User: The target is a 2'-5' RNA ligase from Halobacteria, possibly just one domain of it. What site does this 73-residue minibinder face?

Target sequence: MTVIVGPTLPDPYSDRVETVWDDLVAAFGIDRYVNPYPHVTLYALDDVSDLQTVEDVVRDVAANHEPVPVHTDGIGVFPQNAVWLPVARSPELAALHRDVVAAVGDLGDAPVPFYDPARWFPHVGFALGLEDELTGEIVTYLLNYDFAWSFEFETIAITRPPEEGDEHELVAAVEL

Starting binder: GPSYYTIIVRDEDTGDVVVILDFILKDGILVFKIVKMDKDAVLYITKDREAGTFTVYVYYKGDVYIYVLKESN

Expert: It faces a target strand around I75 to F78, nearby W84, P86 and F121, and a helix around T135 to N144. The binder's fourth strand pairs with that strand, and its third lies against the helix. Every verdict on binding comes from a predicted interface, so structures and outcomes alike are computed, not measured.

User: Taking the starting binder as the parent, what does L30V do?

Expert: It is predicted to be neutral. Third-strand L30 rests against target L143, while the shorter valine only grazes T140 and L143. That packing seems dispensable, and the parent stays.

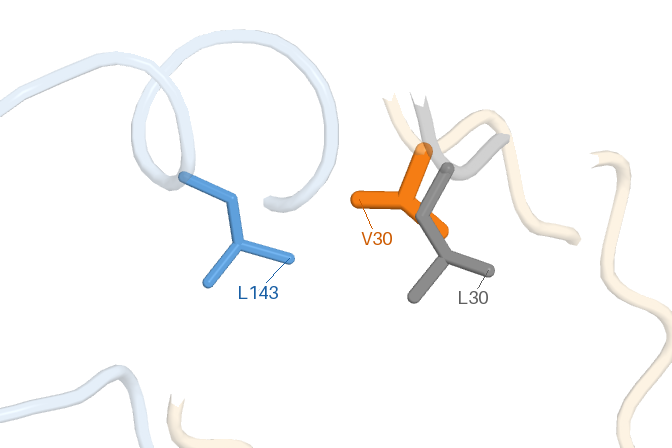
L30V beside target L143, with the old side chain gray, the new one orange and target residues blue. Here and below, any dashes link polar atoms that lie close in one sampled model; the discussion ignores those that don't recur across predictions.

User: What about D40V, L43Q and R49M together?

Expert: This mutant is predicted to be strongly deleterious. The binder's loops lose D40's salt bridge to target R119 and R49's hydrogen bond to the Y145 backbone. On the fourth strand, Q43 keeps its backbone pairing but puts a polar amide against hydrophobic target V77. Any of these could contribute.

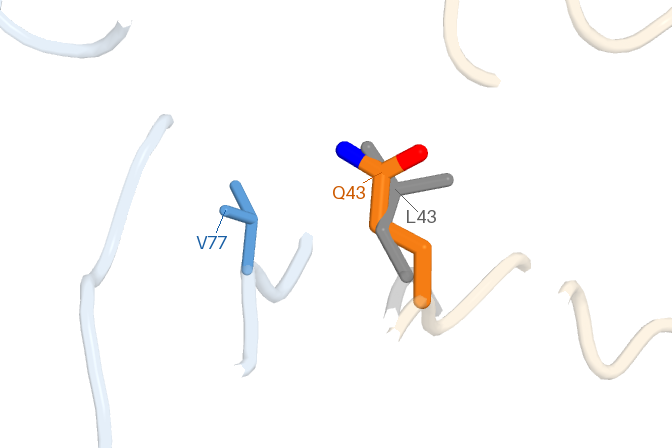
L43Q beside target V77.

User: And K39L, D40K and Y59D?

Expert: Together they are predicted to be neutral. Loop residue L39 gains contact with target P79 and Q80, and fifth-strand D59 meets target F121 as the tyrosine does. The salt bridge to R119 disappears, suggesting it is not essential.

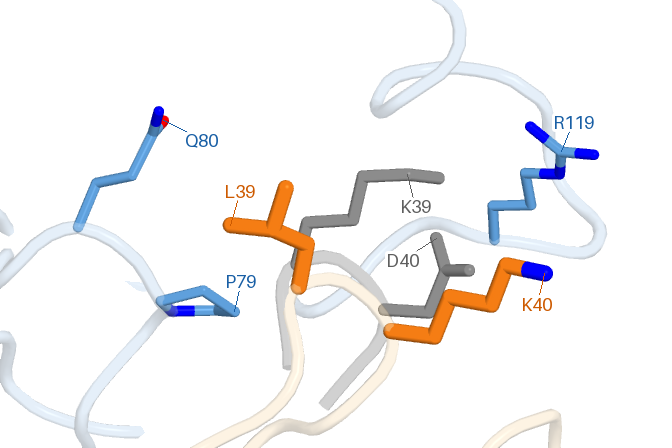
K39L and D40K with target P79, Q80 and R119.

User: How do F32Q, K39F and A41Y fare?

Expert: The combination is predicted to be strongly deleterious. Third-strand Q32 still touches target V139 and hydrogen-bonds to T140 through its backbone, but loses G136. In the loop, F39 reaches target Q80, and Y41 lies against F78 and P79, bonding to the F78 backbone. Binder M37 loses both those partners. Crowding of M37 or polarity against the helix may be responsible.

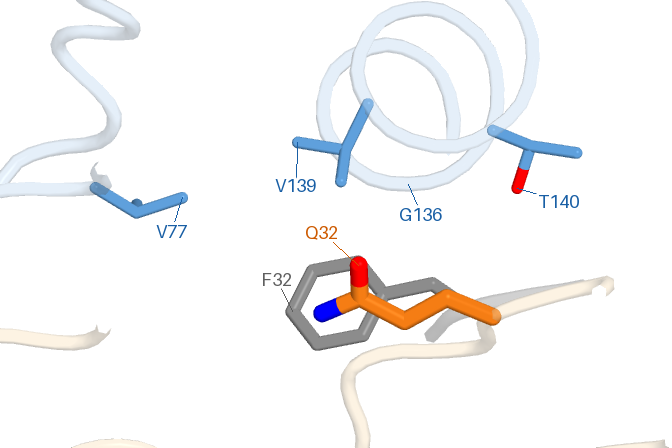
F32Q with target V77, G136, V139 and T140.

User: What does V31L do?

Expert: The change is predicted to be neutral. The longer third-strand side chain settles against target T140, which valine only brushes, without an evident advantage.

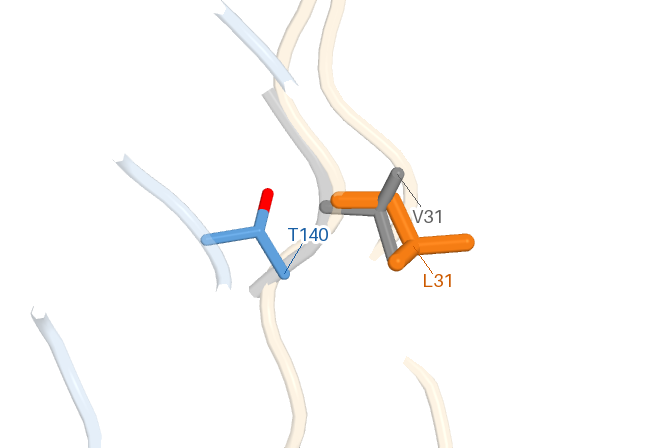
V31L beside target T140.

User: What about A41G, L43A and Y59E?

Expert: These are predicted to be neutral. G41 still skims target P79, and E59 still meets F121. A43 gives up side-chain packing with target V77 but retains the backbone bond, while binder I34 gains contact with V77, perhaps compensating. Binder Y44 trades target D73 and G74 for W84 and F121.

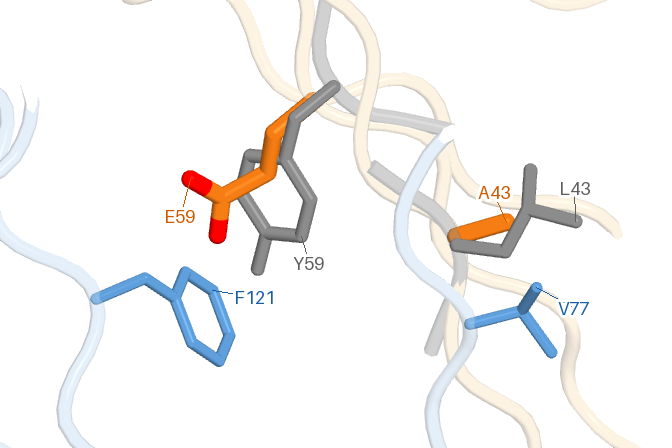
L43A and Y59E with target V77 and F121.

User: And L43R alone?

Expert: It is predicted to be strongly deleterious. Arginine keeps both the backbone bond and the packing with target V77. Binder Y44 loses target D73 and G74, but that also happens in the neutral mutant containing L43A. The likelier problem is a long, charged side chain in a hydrophobic spot, which also casts suspicion on the earlier polar glutamine.

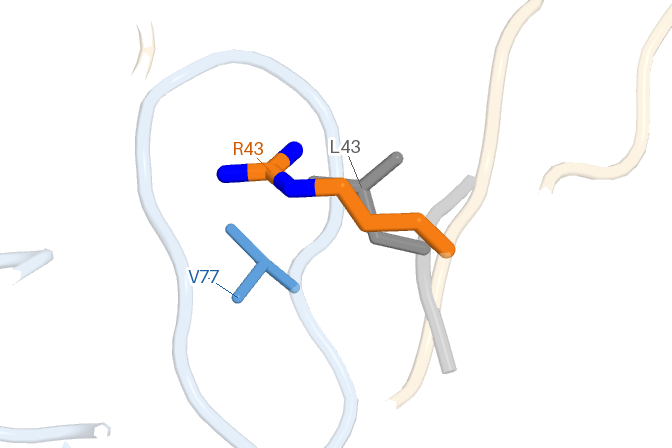
L43R beside target V77.

User: What happens with F32H, Y44N and Y59Q?

Expert: This mutant is predicted to be strongly deleterious. H32 stays against target G136 and V139 but loses the backbone bond to T140. Fourth-strand N44 touches target W84 in place of D73, G74 and P86, while Q59 keeps F121. Reduced hydrophobic surface at 32 or 44 is a plausible cause, though neither change is isolated.

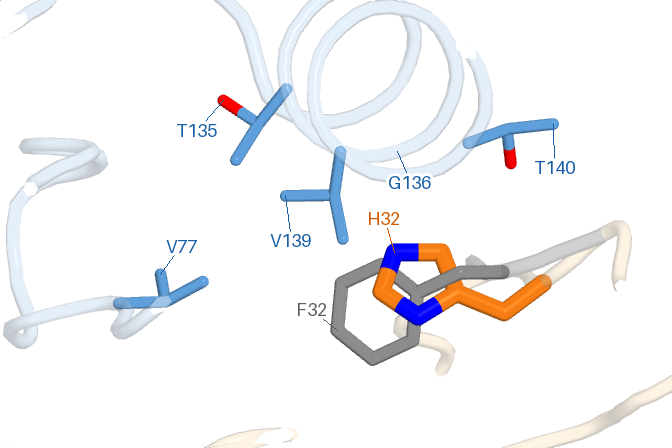
F32H with target V77, T135, G136, V139 and T140.

User: How about I34E?

Expert: It is predicted to be neutral. This third-strand position leaves target T135 and finds no lasting partner. Gains elsewhere may offset that: binder V31 meets target T140, F32 meets L143, and R49 forms a salt bridge with D73.

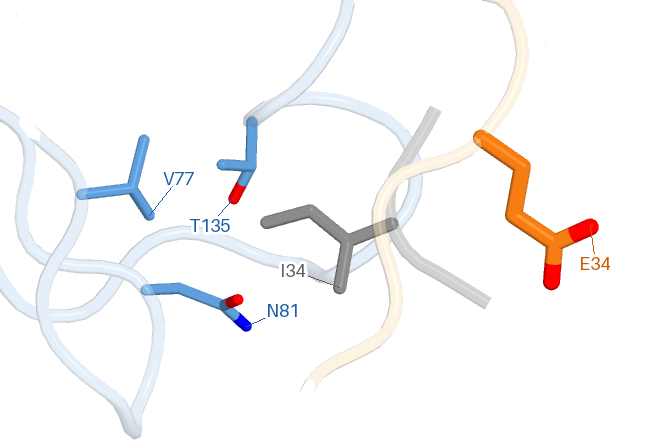
I34E with target V77, N81 and T135.

User: And I45M?

Expert: Methionine here is predicted to be neutral, so the parent is still the starting binder. The fourth strand's backbone bond to target I75 persists, while the side chain moves from L143 to V139, exchanging one hydrophobic helix partner for another.

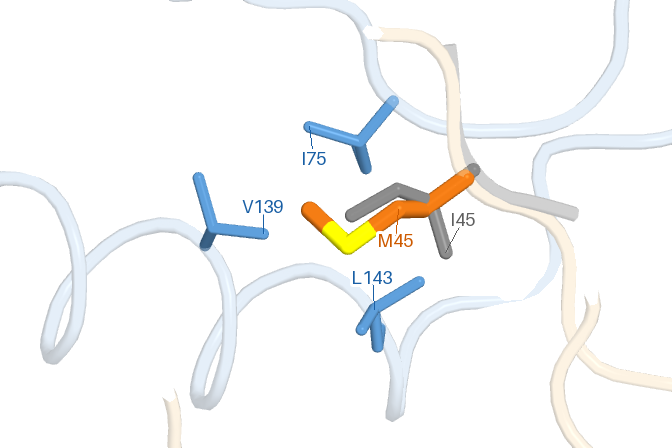
I45M with target I75, V139 and L143.

User: What does I34F do?

Expert: It is predicted to be beneficial, and this mutant becomes the parent. The ring lies against target D132 instead of T135, and binder V35 gains a backbone hydrogen bond with D132. Binder V31 and F32 pick up target T140 and L143 respectively, although M37 loses P79. The benefit may come from how the whole third strand sits.

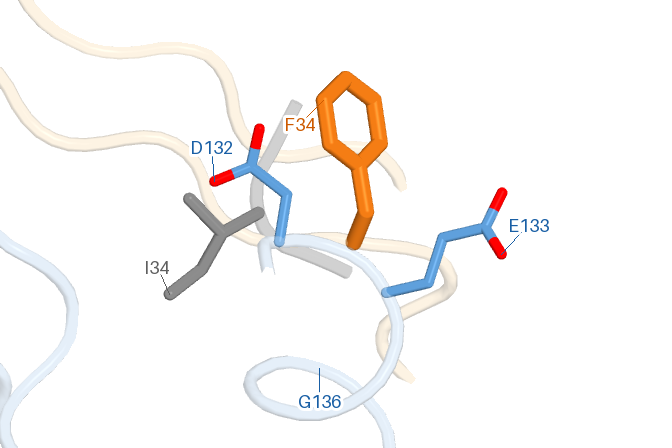
I34F with target D132, E133 and G136, the old binder laid onto the new pose.

User: What about K39Y on this parent?

Expert: That change is predicted to be deleterious and is dropped. Tyrosine lies against target P79 and Q80, where lysine hardly reaches P79. However, target D132 loses its backbone bond with binder V35 and its contact with K36, so the local gain appears to cost more elsewhere.

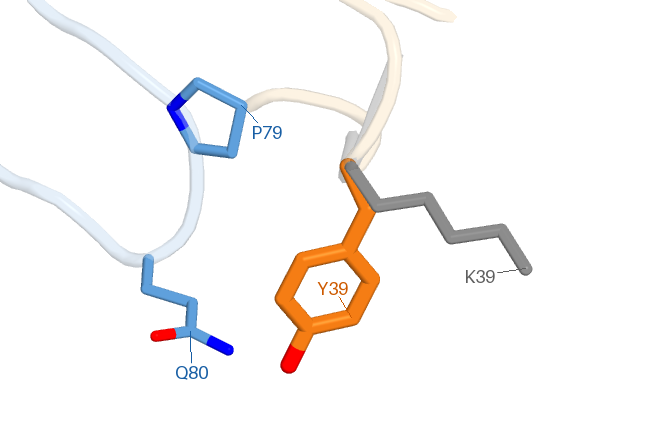
K39Y with target P79 and Q80.

User: And Y44I?

Expert: It is predicted to be beneficial and joins I34F in the parent. Isoleucine gives up the hydrogen bond to the target D73 backbone and the contact with G74, keeps P86 and gains W84. A branched, strand-favoring hydrophobic residue plausibly suits those two rings. Binder L30 and M37 regain target L143 and P79, while F32 loses L143 and V35 loses D132 and T135.

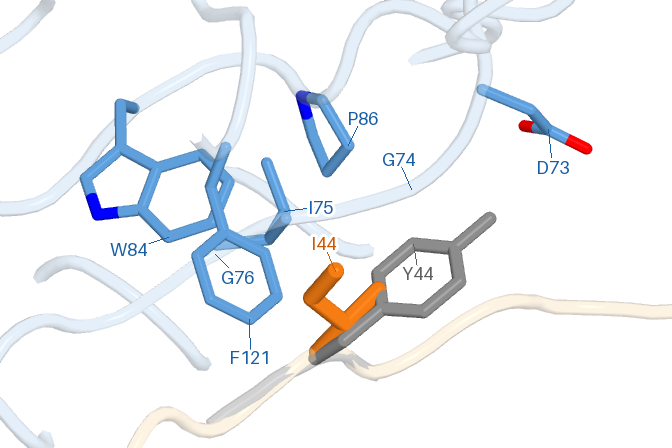
Y44I with target D73 to G76, W84, P86 and F121.

User: How do F32V, F34I and L43V fare?

Expert: Together they are predicted to be beneficial, and all three enter the parent. V32 loses target G136 but keeps V139 and its backbone bond to T140. Position 34, isoleucine again, exchanges target D132 for V77 and T135. V43 retains only its backbone bond with V77. Smaller branched residues may fit together better here, but no single change can take the credit.

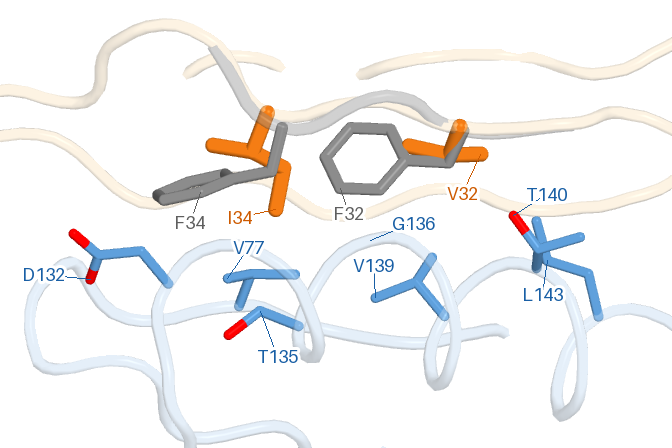
F32V and F34I with target V77, D132, T135, G136, V139, T140 and L143.

User: What about M37R, V42A and I44V?

Expert: This set is predicted to be strongly deleterious. Third-strand R37 keeps target V77 but replaces packing against F78 and P79 with hydrogen bonds to the F78 backbone and N81. Fourth-strand A42 loses valine's hold on target F78, W84 and F121, and V44 loses W84. Uncovering this aromatic patch probably outweighs the new bonds and binder I34's added contacts with target D132 and G136.

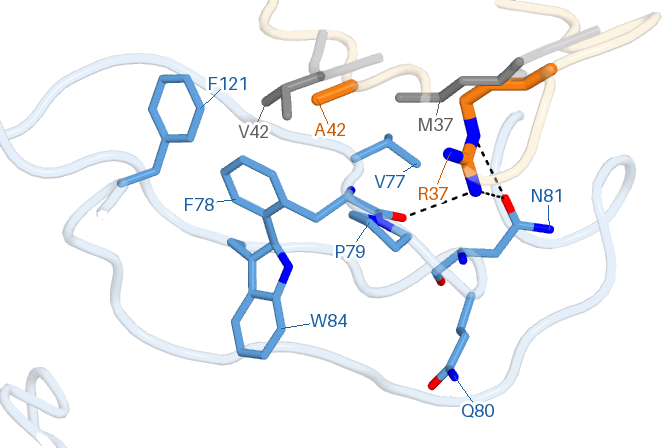
M37R and V42A with target V77 to N81, W84 and F121.

User: And I8E, V43I and K47H?

Expert: They are predicted to be neutral, leaving the parent unchanged. First-strand position 8 has no stable target contact either way. On the fourth strand, I43 keeps the backbone bond to target V77, and H47, like lysine, only grazes L143. Binder R49 gains a hydrogen bond to the L143 backbone without apparent benefit.

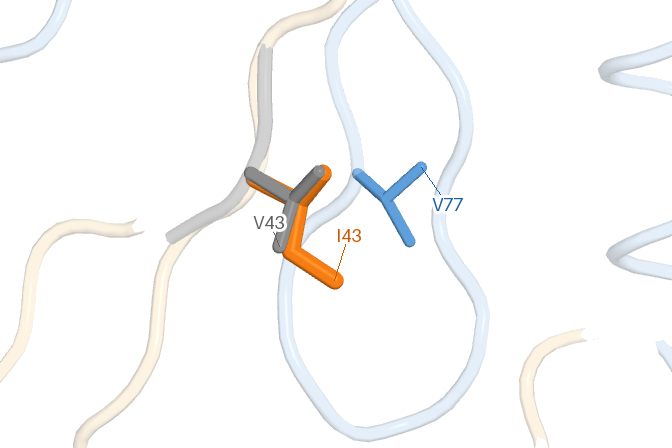
V43I beside target V77.

User: Which design is best overall?

Expert: The one carrying F32V, L43V and Y44I, with position 34 back at isoleucine. Relative to the start, this combination is predicted to be strongly beneficial, and its interface is modelled with confidence.

Final binder: GPSYYTIIVRDEDTGDVVVILDFILKDGILVVKIVKMDKDAVVIITKDREAGTFTVYVYYKGDVYIYVLKESN

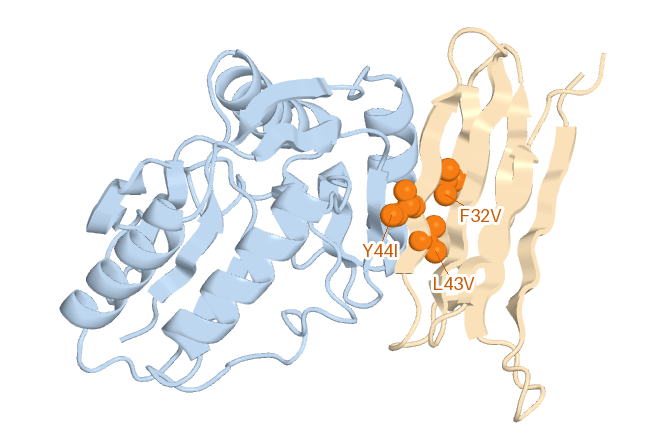
The final complex, with the target pale blue, the binder pale orange and side chains that differ from the start as orange spheres.

User: What does this target want from a binder?

Expert: The predictions favor a paired strand surrounded by hydrophobic side chains. Binder positions 43 and 45 make backbone bonds to target V77 and I75. Nonpolar residues suit both: valine or isoleucine at 43, isoleucine or methionine at 45. Binder V42 and I44 cover the patch of target F78, W84, P86 and F121, while M37 covers V77 to P79. Against the helix, the favored design uses compact V31, V32 and I34, though the preference at 34 seems to depend on its neighbors.

Binder position 59 touches target F121 but tolerates acidic residues, and the D40 salt bridge looks optional. R49 bonds to the target Y145 backbone, but is never changed alone.

The predictions most clearly disfavor arginine at binder position 43, and less severely tyrosine at 39. From combined changes only, they also caution against polar residues at 32, 37, 43 and 44, and against shrinking 42 and 44.